Side-chain changes in a nanobody designed against microsporidian LSm1

The target was the U6 snRNA-associated Sm-like protein LSm1 from Microsporidia: MASGDFDDTRDYEKYLEQEVVVMLRDGRYLYGVMKSFDQFNSVTLDGVIERIFHDTRYAERRHELFIIRGENITMIGLSPPDVEEGLEQADFWALKNEILGL

The starting nanobody, numbered sequentially along its chain, was: EVQLLESGGGEVQPGGSLRLSCAASGFTVSDYIMSWYRQAPGKQREWVSTITDEGGTVYAESVKGRFTISRDNAKNTLYLQMSSLRAEDTAVYYCAKSSVRPGEIEFTEDDLGYWGQGTLVTVKP

Structure prediction before any mutation:
Amino acid sequence: MASGDFDDTRDYEKYLEQEVVVMLRDGRYLYGVMKSFDQFNSVTLDGVIERIFHDTRYAERRHELFIIRGENITMIGLSPPDVEEGLEQADFWALKNEILGL
Amino acid sequence: EVQLLESGGGEVQPGGSLRLSCAASGFTVSDYIMSWYRQAPGKQREWVSTITDEGGTVYAESVKGRFTISRDNAKNTLYLQMSSLRAEDTAVYYCAKSSVRPGEIEFTEDDLGYWGQGTLVTVKP
Repeated sequence: MASGDFDDTRDYEKYLEQEVVVMLRDGRYLYGVMKSFDQFNSVTLDGVIERIFHDTRYAERRHELFIIRGENITMIGLSPPDVEEGLEQADFWALKNEILGL
Repeated sequence: EVQLLESGGGEVQPGGSLRLSCAASGFTVSDYIMSWYRQAPGKQREWVSTITDEGGTVYAESVKGRFTISRDNAKNTLYLQMSSLRAEDTAVYYCAKSSVRPGEIEFTEDDLGYWGQGTLVTVKP
């Protein structure tokens, strides 16, 4: 799916060097600092926490660097990586398998 | 078949410059995401810079404005131009190649499947 089929009014410049959340098309959330973007809407994040959520649980993995092609991005917003109170941390692969019905 | 050979390290005074090279064989450098990492004695390996297959560049904050990643497609070689060197830049520098094929929709450091042997950079006190 091409990003040109959607609203292109996003201004990624305001996110540079800011703590952001990036929502991916497959339901994952990435929290990190945006270091760059390019003319193809690819985004580079630094100090990244990859999270998945299911019911009242979440799981996370950390990455030093995460590059995402723009076609896989649903939303970007300013957000610190704090987790909402009341959520219980789970094992990443166990929760991912549960979400996938495995 | 994939080989990465770093060179260009050496001793340099503070404020000095060096250019590191990573000669690649078994693949075309411009088709893959390529990175530089470094490891100082007694410390964990640290990301330095990345160039994407599309030519985009990104740098760790500690080196931004002082280091430049680039490539020469005719020589199939990746470069790291280092300037304004400091004592904390002393490390073994590694070239790394992604195992992710061209056009893959995401990349992380876990996708760096091929590493060179490293070249030592020493910045004298």

All structures and binding outcomes were predicted by computation, and none was measured.

The first design made the change D53S in CDR2, where Asp53 formed a salt bridge with target Arg69. This was judged a loss for predicted binding, and the starting nanobody remained the parent sequence. The variant could not be placed reliably on the target, probably because neutral serine could not replace the charge pairing.

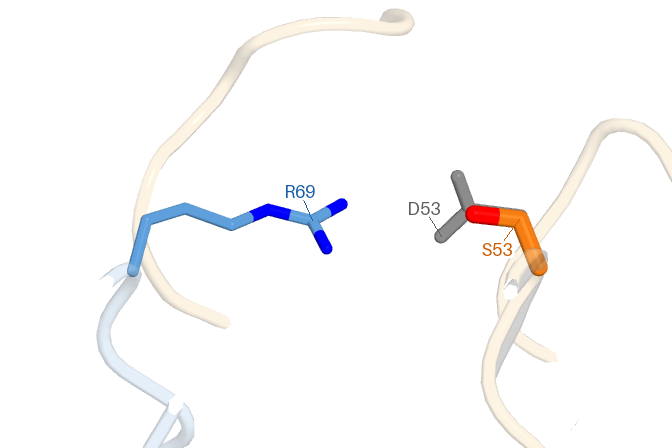
D53S near target Arg69, overlaid on the parent pose, with the old side chain gray, the new one orange and target residues blue. Each close-up shows one of several predicted models, with close polar atoms joined by dashes; a bond that most other predictions lack is treated as absent in the text.

In CDR3, E109H replaced a glutamate that rested against target His63 and Glu64 and hydrogen bonded to the backbone of target Glu64 and Leu65. With histidine in place, predicted binding fell. No dependable complex emerged, suggesting that the glutamate's hydrogen bonds outweighed the cost of its like charge near target Glu64.

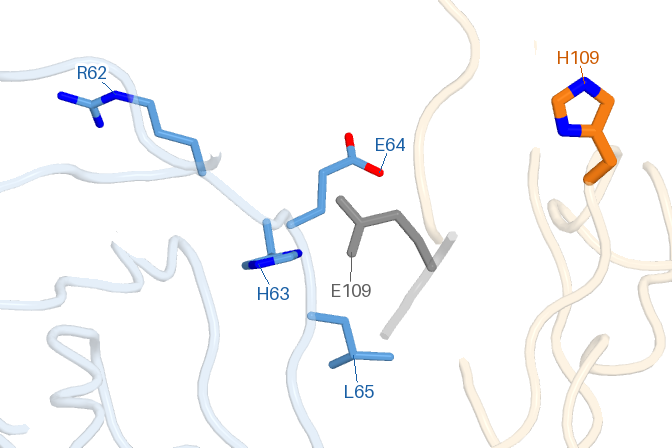
E109H overlaid on the parent pose, beside target Arg62, His63, Glu64 and Leu65.

E54G removed a CDR2 side chain that lay against target Phe40 and paired with target Arg69, while sitting close to the target's acidic Asp38. The predicted effect on binding, judged against the parent sequence, was an improvement, and the change was carried forward. The Gly54 backbone and binder Thr52 now hydrogen bonded to target Asp38, and the binder's Thr57 backbone to target Ser36. Losing the side chain apparently let the loop settle against this strand, even though binder Asp53 also drew near target Asp38.

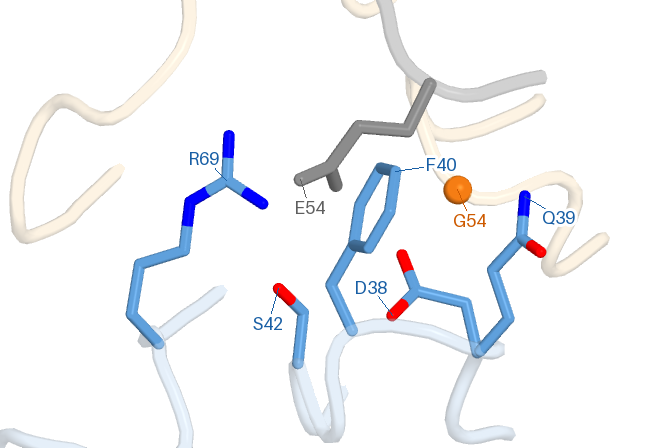
E54G among target Asp38, Gln39, Phe40, Ser42 and Arg69.

The change D111S concerned a CDR3 aspartate with no persistent contact to the target. So edited, the nanobody was expected to bind less strongly. Ser111 made no lasting contact either, so the interface contacts did not explain the loss.

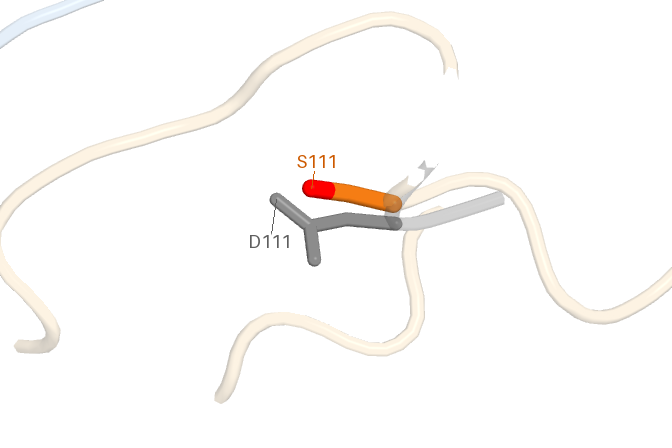
D111S, with no target residue near enough to be drawn.

T50F put an aromatic ring in place of a CDR2 threonine that leaned on target Leu65. For this variant, the modelled strength of binding shrank sharply. No credible binding arrangement was found, plausibly because phenylalanine was too large for the space beside that leucine.

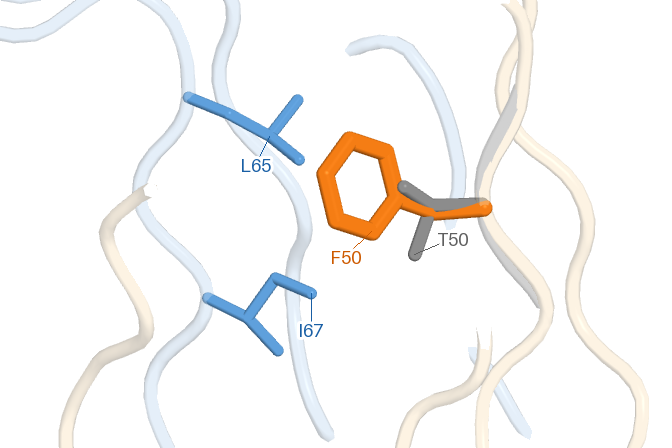
T50F overlaid on the parent pose, with target Leu65 and Ile67.

G55K added a long, positively charged side chain to CDR2 where Gly55 only grazed target Asp38. It made little difference to predicted binding and was not retained. Lys55 merely brushed target Asp38 and Gln39, forming no salt bridge. The backbones of binder Gly54 and Gly103 gained hydrogen bonds to target Gln39 and Arg69, respectively, perhaps offset by the lost bond between binder Thr57 and target Ser36.

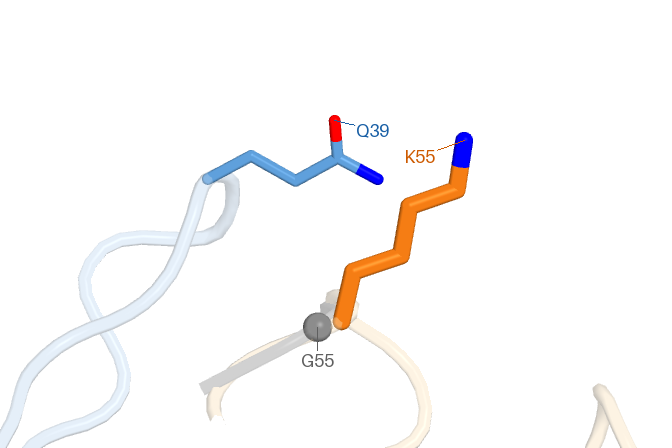
G55K beside target Gln39.

The next design combined I33L in CDR1 with I105L in CDR3. Binder Ile33 had packed against target Ile67, while binder Ile105 touched target Asn72 and shared a backbone hydrogen bond with target Arg69. With both leucines in place, predicted binding fell steeply. The complex could not be modelled with confidence. Leucine branches differently from isoleucine and may have fitted poorly, but this design alone could not show at which site.

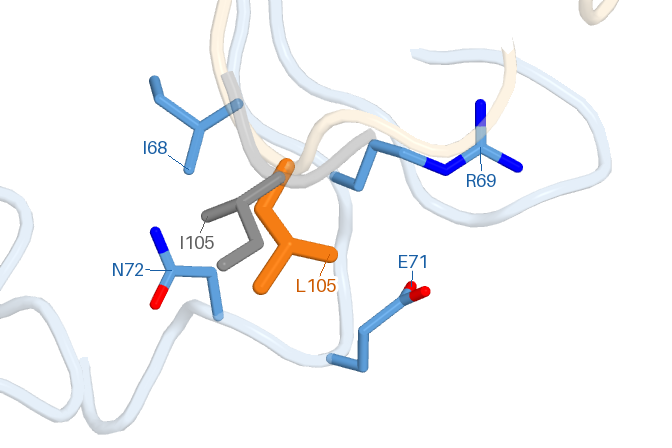
I105L in the double variant, with target Ile68, Arg69, Glu71 and Asn72.

I105L was then made alone, replacing the same isoleucine beside target Arg69 and Asn72. Relative to the parent sequence, its computed effect was an improvement in binding, and it was kept. Leu105 preserved the backbone bond and packed against target Arg69, Glu71 and Asn72, so its shape seemed better suited to this junction of strand and helix. By inference, the preceding loss arose from I33L, alone or through the combination.

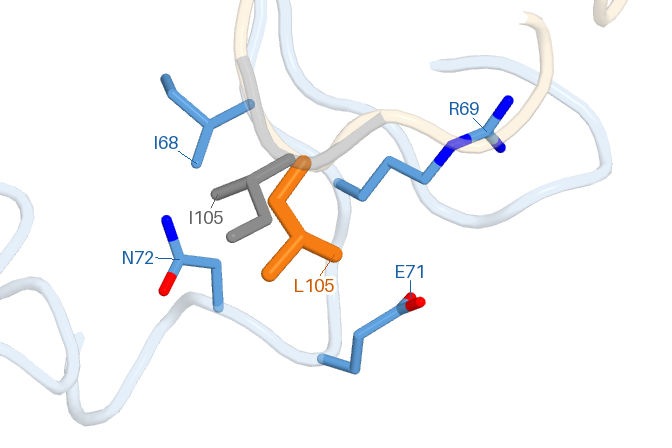
I105L alone, with target Ile68, Arg69, Glu71 and Asn72.

G56T altered a CDR2 glycine in faint contact with target Phe37 and Asp38. With this change, the nanobody was predicted to bind about as strongly, and the parent sequence stood. Thr56 only skimmed target Ser36 and Asp38. Binder Thr52 lost its contacts with target Asp38 and Ile67, but binder Asp53 moved away from the like charge of target Asp38, which may have compensated.

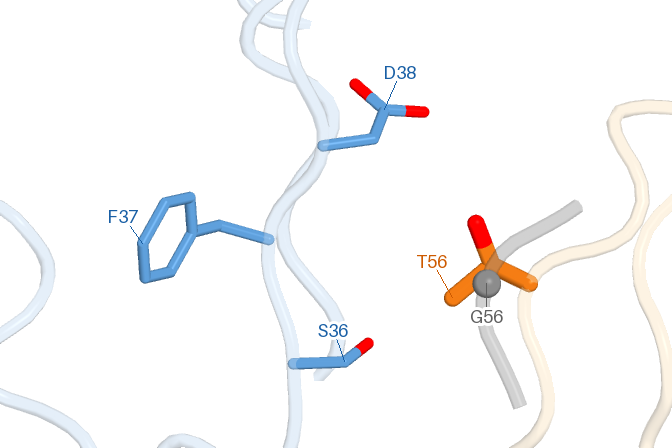
G56T beside target Ser36, Phe37 and Asp38.

E106M and T108V were introduced together in CDR3. Glu106 had formed a salt bridge with target Arg28, Thr108 had touched target His63, and both had rested on target Phe66. For this variant, the predicted strength of binding shrank greatly. Its placement on the target was uncertain. Methionine could not sustain the salt bridge and valine lacked threonine's hydroxyl, so either change, or both, might have been responsible.

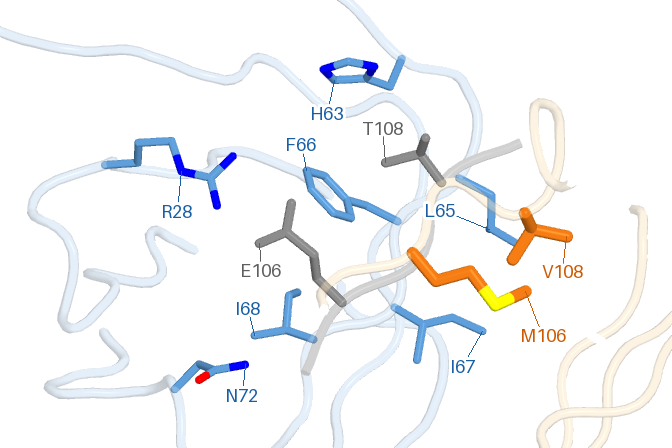
E106M and T108V with nearby target residues, including Arg28, His63 and Phe66.

G56N returned to the CDR2 glycine that lightly touched target Phe37 and Asp38. The change was judged neutral for predicted binding and was not adopted. Asn56 hydrogen bonded to the backbone of target Phe37 and lay against target Asp38, while binder Thr52 and Asp53 lost the same interactions as with G56T. Both side chains thus appeared to rearrange local contacts without net benefit.

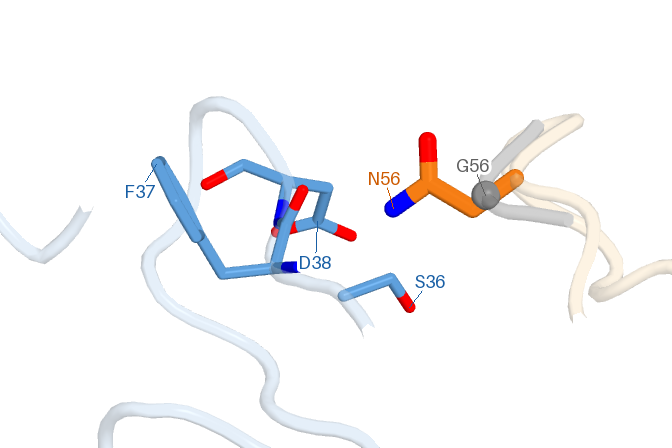
G56N beside target Ser36, Phe37 and Asp38.

F107A shortened a CDR3 phenylalanine that both packed against target Ile67 and joined it through a backbone hydrogen bond. With alanine in place, computed binding fell markedly. No reliable bound structure was obtained. Since alanine can make the same backbone bond, the missing ring was the likely cause, through lost hydrophobic packing or lost support for the loop.

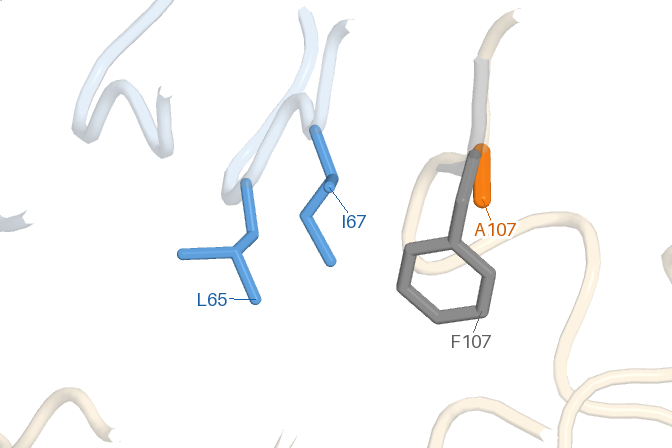
F107A with target Leu65 and Ile67.

Another design paired T52S in CDR2 with E104A in CDR3. Thr52 had hydrogen bonded to target Asp38 and touched target Ile67, and the Glu104 backbone had bonded to target Arg69. Against the parent sequence, the predicted effect on binding was an improvement, and both changes were carried forward. Ser52 kept the hydrogen bond but not the packing, Ala104 scarcely reached target Arg69, and binder Leu105 stopped packing against that arginine. These sparser contacts did not account for the gain, and neither change could be credited separately.

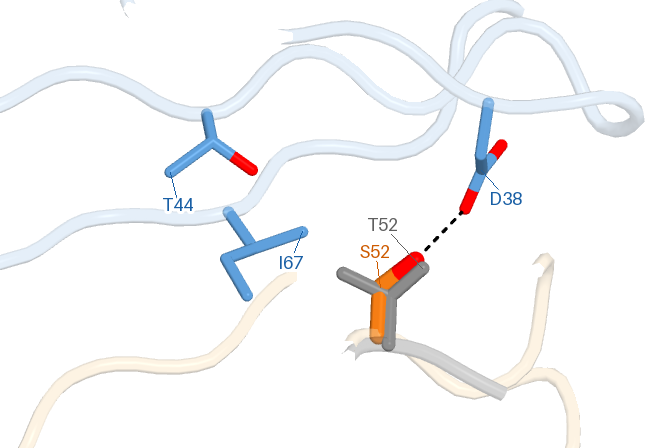
T52S with target Asp38, Thr44 and Ile67.

G54K placed lysine at the CDR2 glycine whose backbone bonded to target Asp38. Changed in this way, the nanobody was expected to bind far less strongly. Lys54 made only glancing contact with target Arg69, and neither it nor binder Ser52 bonded to target Asp38. As both glutamate and lysine fared worse than glycine here, size or backbone flexibility probably mattered more than charge.

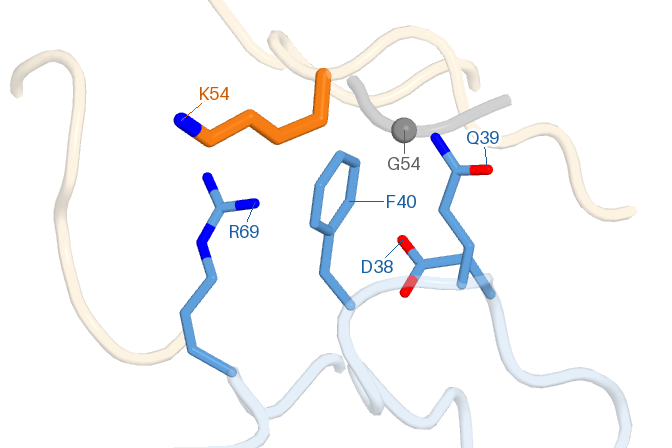
G54K among target Asp38, Gln39, Phe40 and Arg69.

T50I and G55R were combined in CDR2, where Thr50 contacted target Leu65 and Gly55 grazed target Asp38. For this variant, the modelled strength of binding declined. Ile50 still met target Leu65, Arg55 lay against target Gln39, and binder Leu105 regained its packing with target Arg69. However, binder Gly54 lost its backbone bond to target Asp38, suggesting a shift of the loop that either change could have caused.

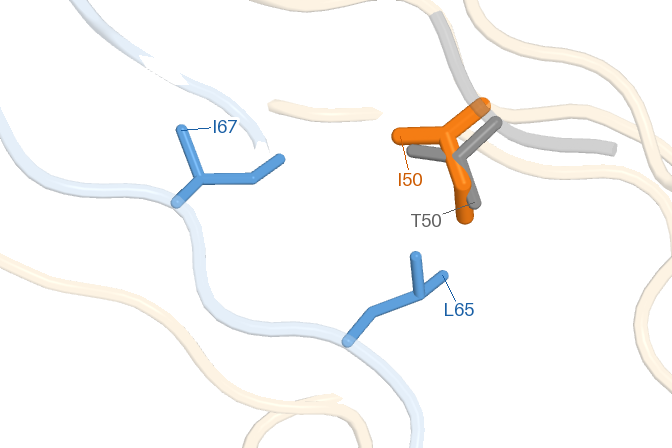
T50I with target Leu65 and Ile67.

L105Q put a polar amide in place of the CDR3 leucine lying against target Glu71 and Asn72. This amounted to a loss for predicted binding. Gln105 kept the backbone bond to target Arg69 and hydrogen bonded to both helical residues, but no longer packed against target Glu71. The new bonds may not have repaid the cost of stripping water from the amide.

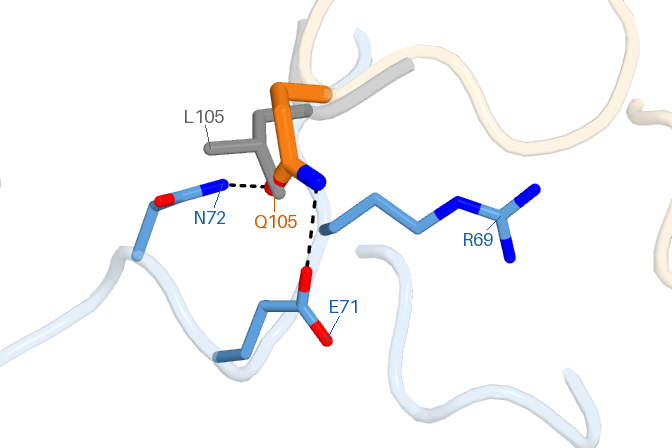
L105Q with target Arg69, Glu71 and Asn72.

D53R and F107V together altered the CDR2 aspartate paired with target Arg69 and the CDR3 ring resting on target Ile67. With both in place, predicted binding dropped heavily. No trustworthy complex resulted. Repulsion between arginines and reduced hydrophobic packing were both plausible causes, consistent with D53S and F107A, although their shares could not be separated.

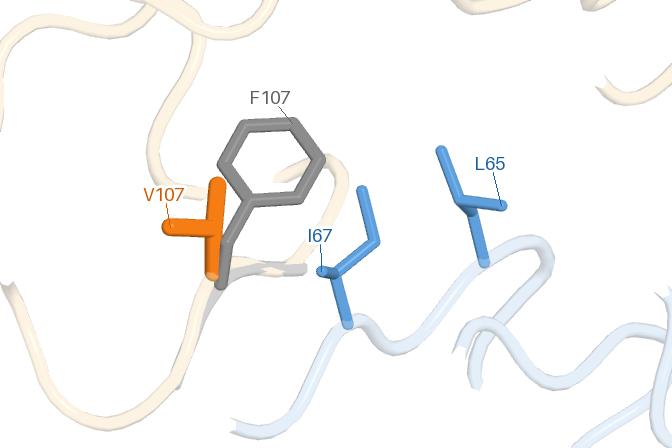
F107V with target Leu65 and Ile67.

S52G and G54N changed two CDR2 residues that hydrogen bonded to target Asp38, through side chain and backbone respectively. Compared with the parent sequence, the computed effect was a large reduction in binding. Gly52 had no stable contact, Asn54 lay against target Arg69, and binder Glu61 lost its salt bridge to target Lys35. Losing the hold on target Asp38 was the likely reason, though neither change was tested alone.

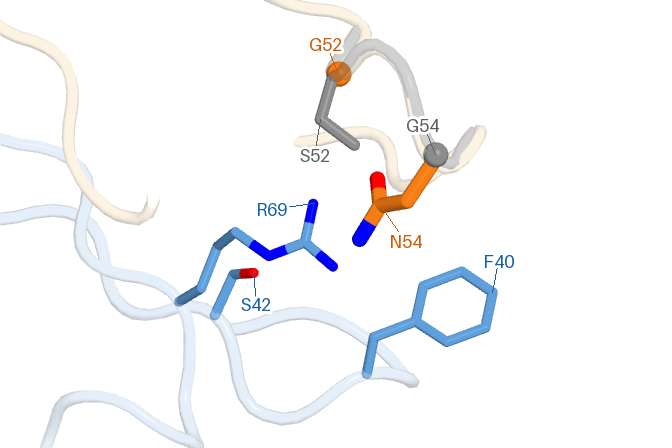
S52G and G54N near target Phe40, Ser42 and Arg69, with the parent binder overlaid on the new pose.

The best design overall carried T52S, E54G, E104A and I105L, had a confidently modelled interface, and was predicted to bind far better than the starting nanobody. Its sequence was: EVQLLESGGGEVQPGGSLRLSCAASGFTVSDYIMSWYRQAPGKQREWVSTISDGGGTVYAESVKGRFTISRDNAKNTLYLQMSSLRAEDTAVYYCAKSSVRPGALEFTEDDLGYWGQGTLVTVKP

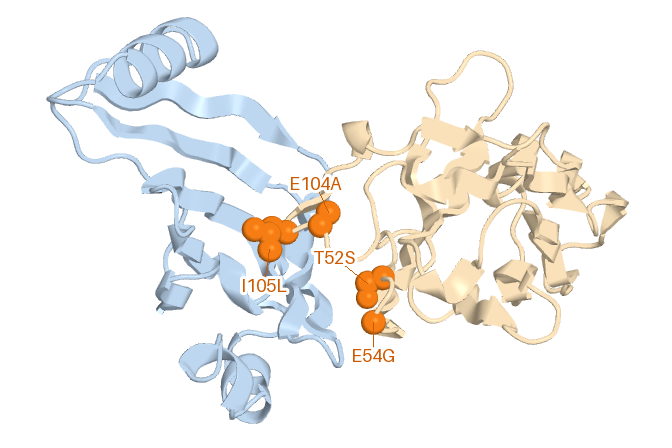
The final complex, with the target pale blue, the binder pale orange and the side chains that differ from the start as orange spheres.

Taken together, the predictions favored a CDR3 that ran along the target strand from Leu65 to Arg69, held by backbone bonds from binder positions 105 and 107. Leucine suited position 105 better than isoleucine or glutamine, and position 107 called for a large hydrophobic side chain such as phenylalanine. Binder Ile33, Trp47 and Thr50 covered target Leu65 and Ile67, while binder Val58 met target Lys35 and Thr44. Around this patch, binder Asp53, Glu106, Glu61 and Lys64 paired with target Arg69, Arg28, Lys35 and Glu17, respectively, and binder Glu109 held the target backbone.

Near target Asp38, the predictions favored a small hydroxyl side chain at binder position 52 and glycine at 54, while the single changes at 55 and 56 offered nothing. They argued against a bulky ring at binder position 50, a long side chain at 54, removal of the acids at 53, 109 or 111, and probably even leucine at 33.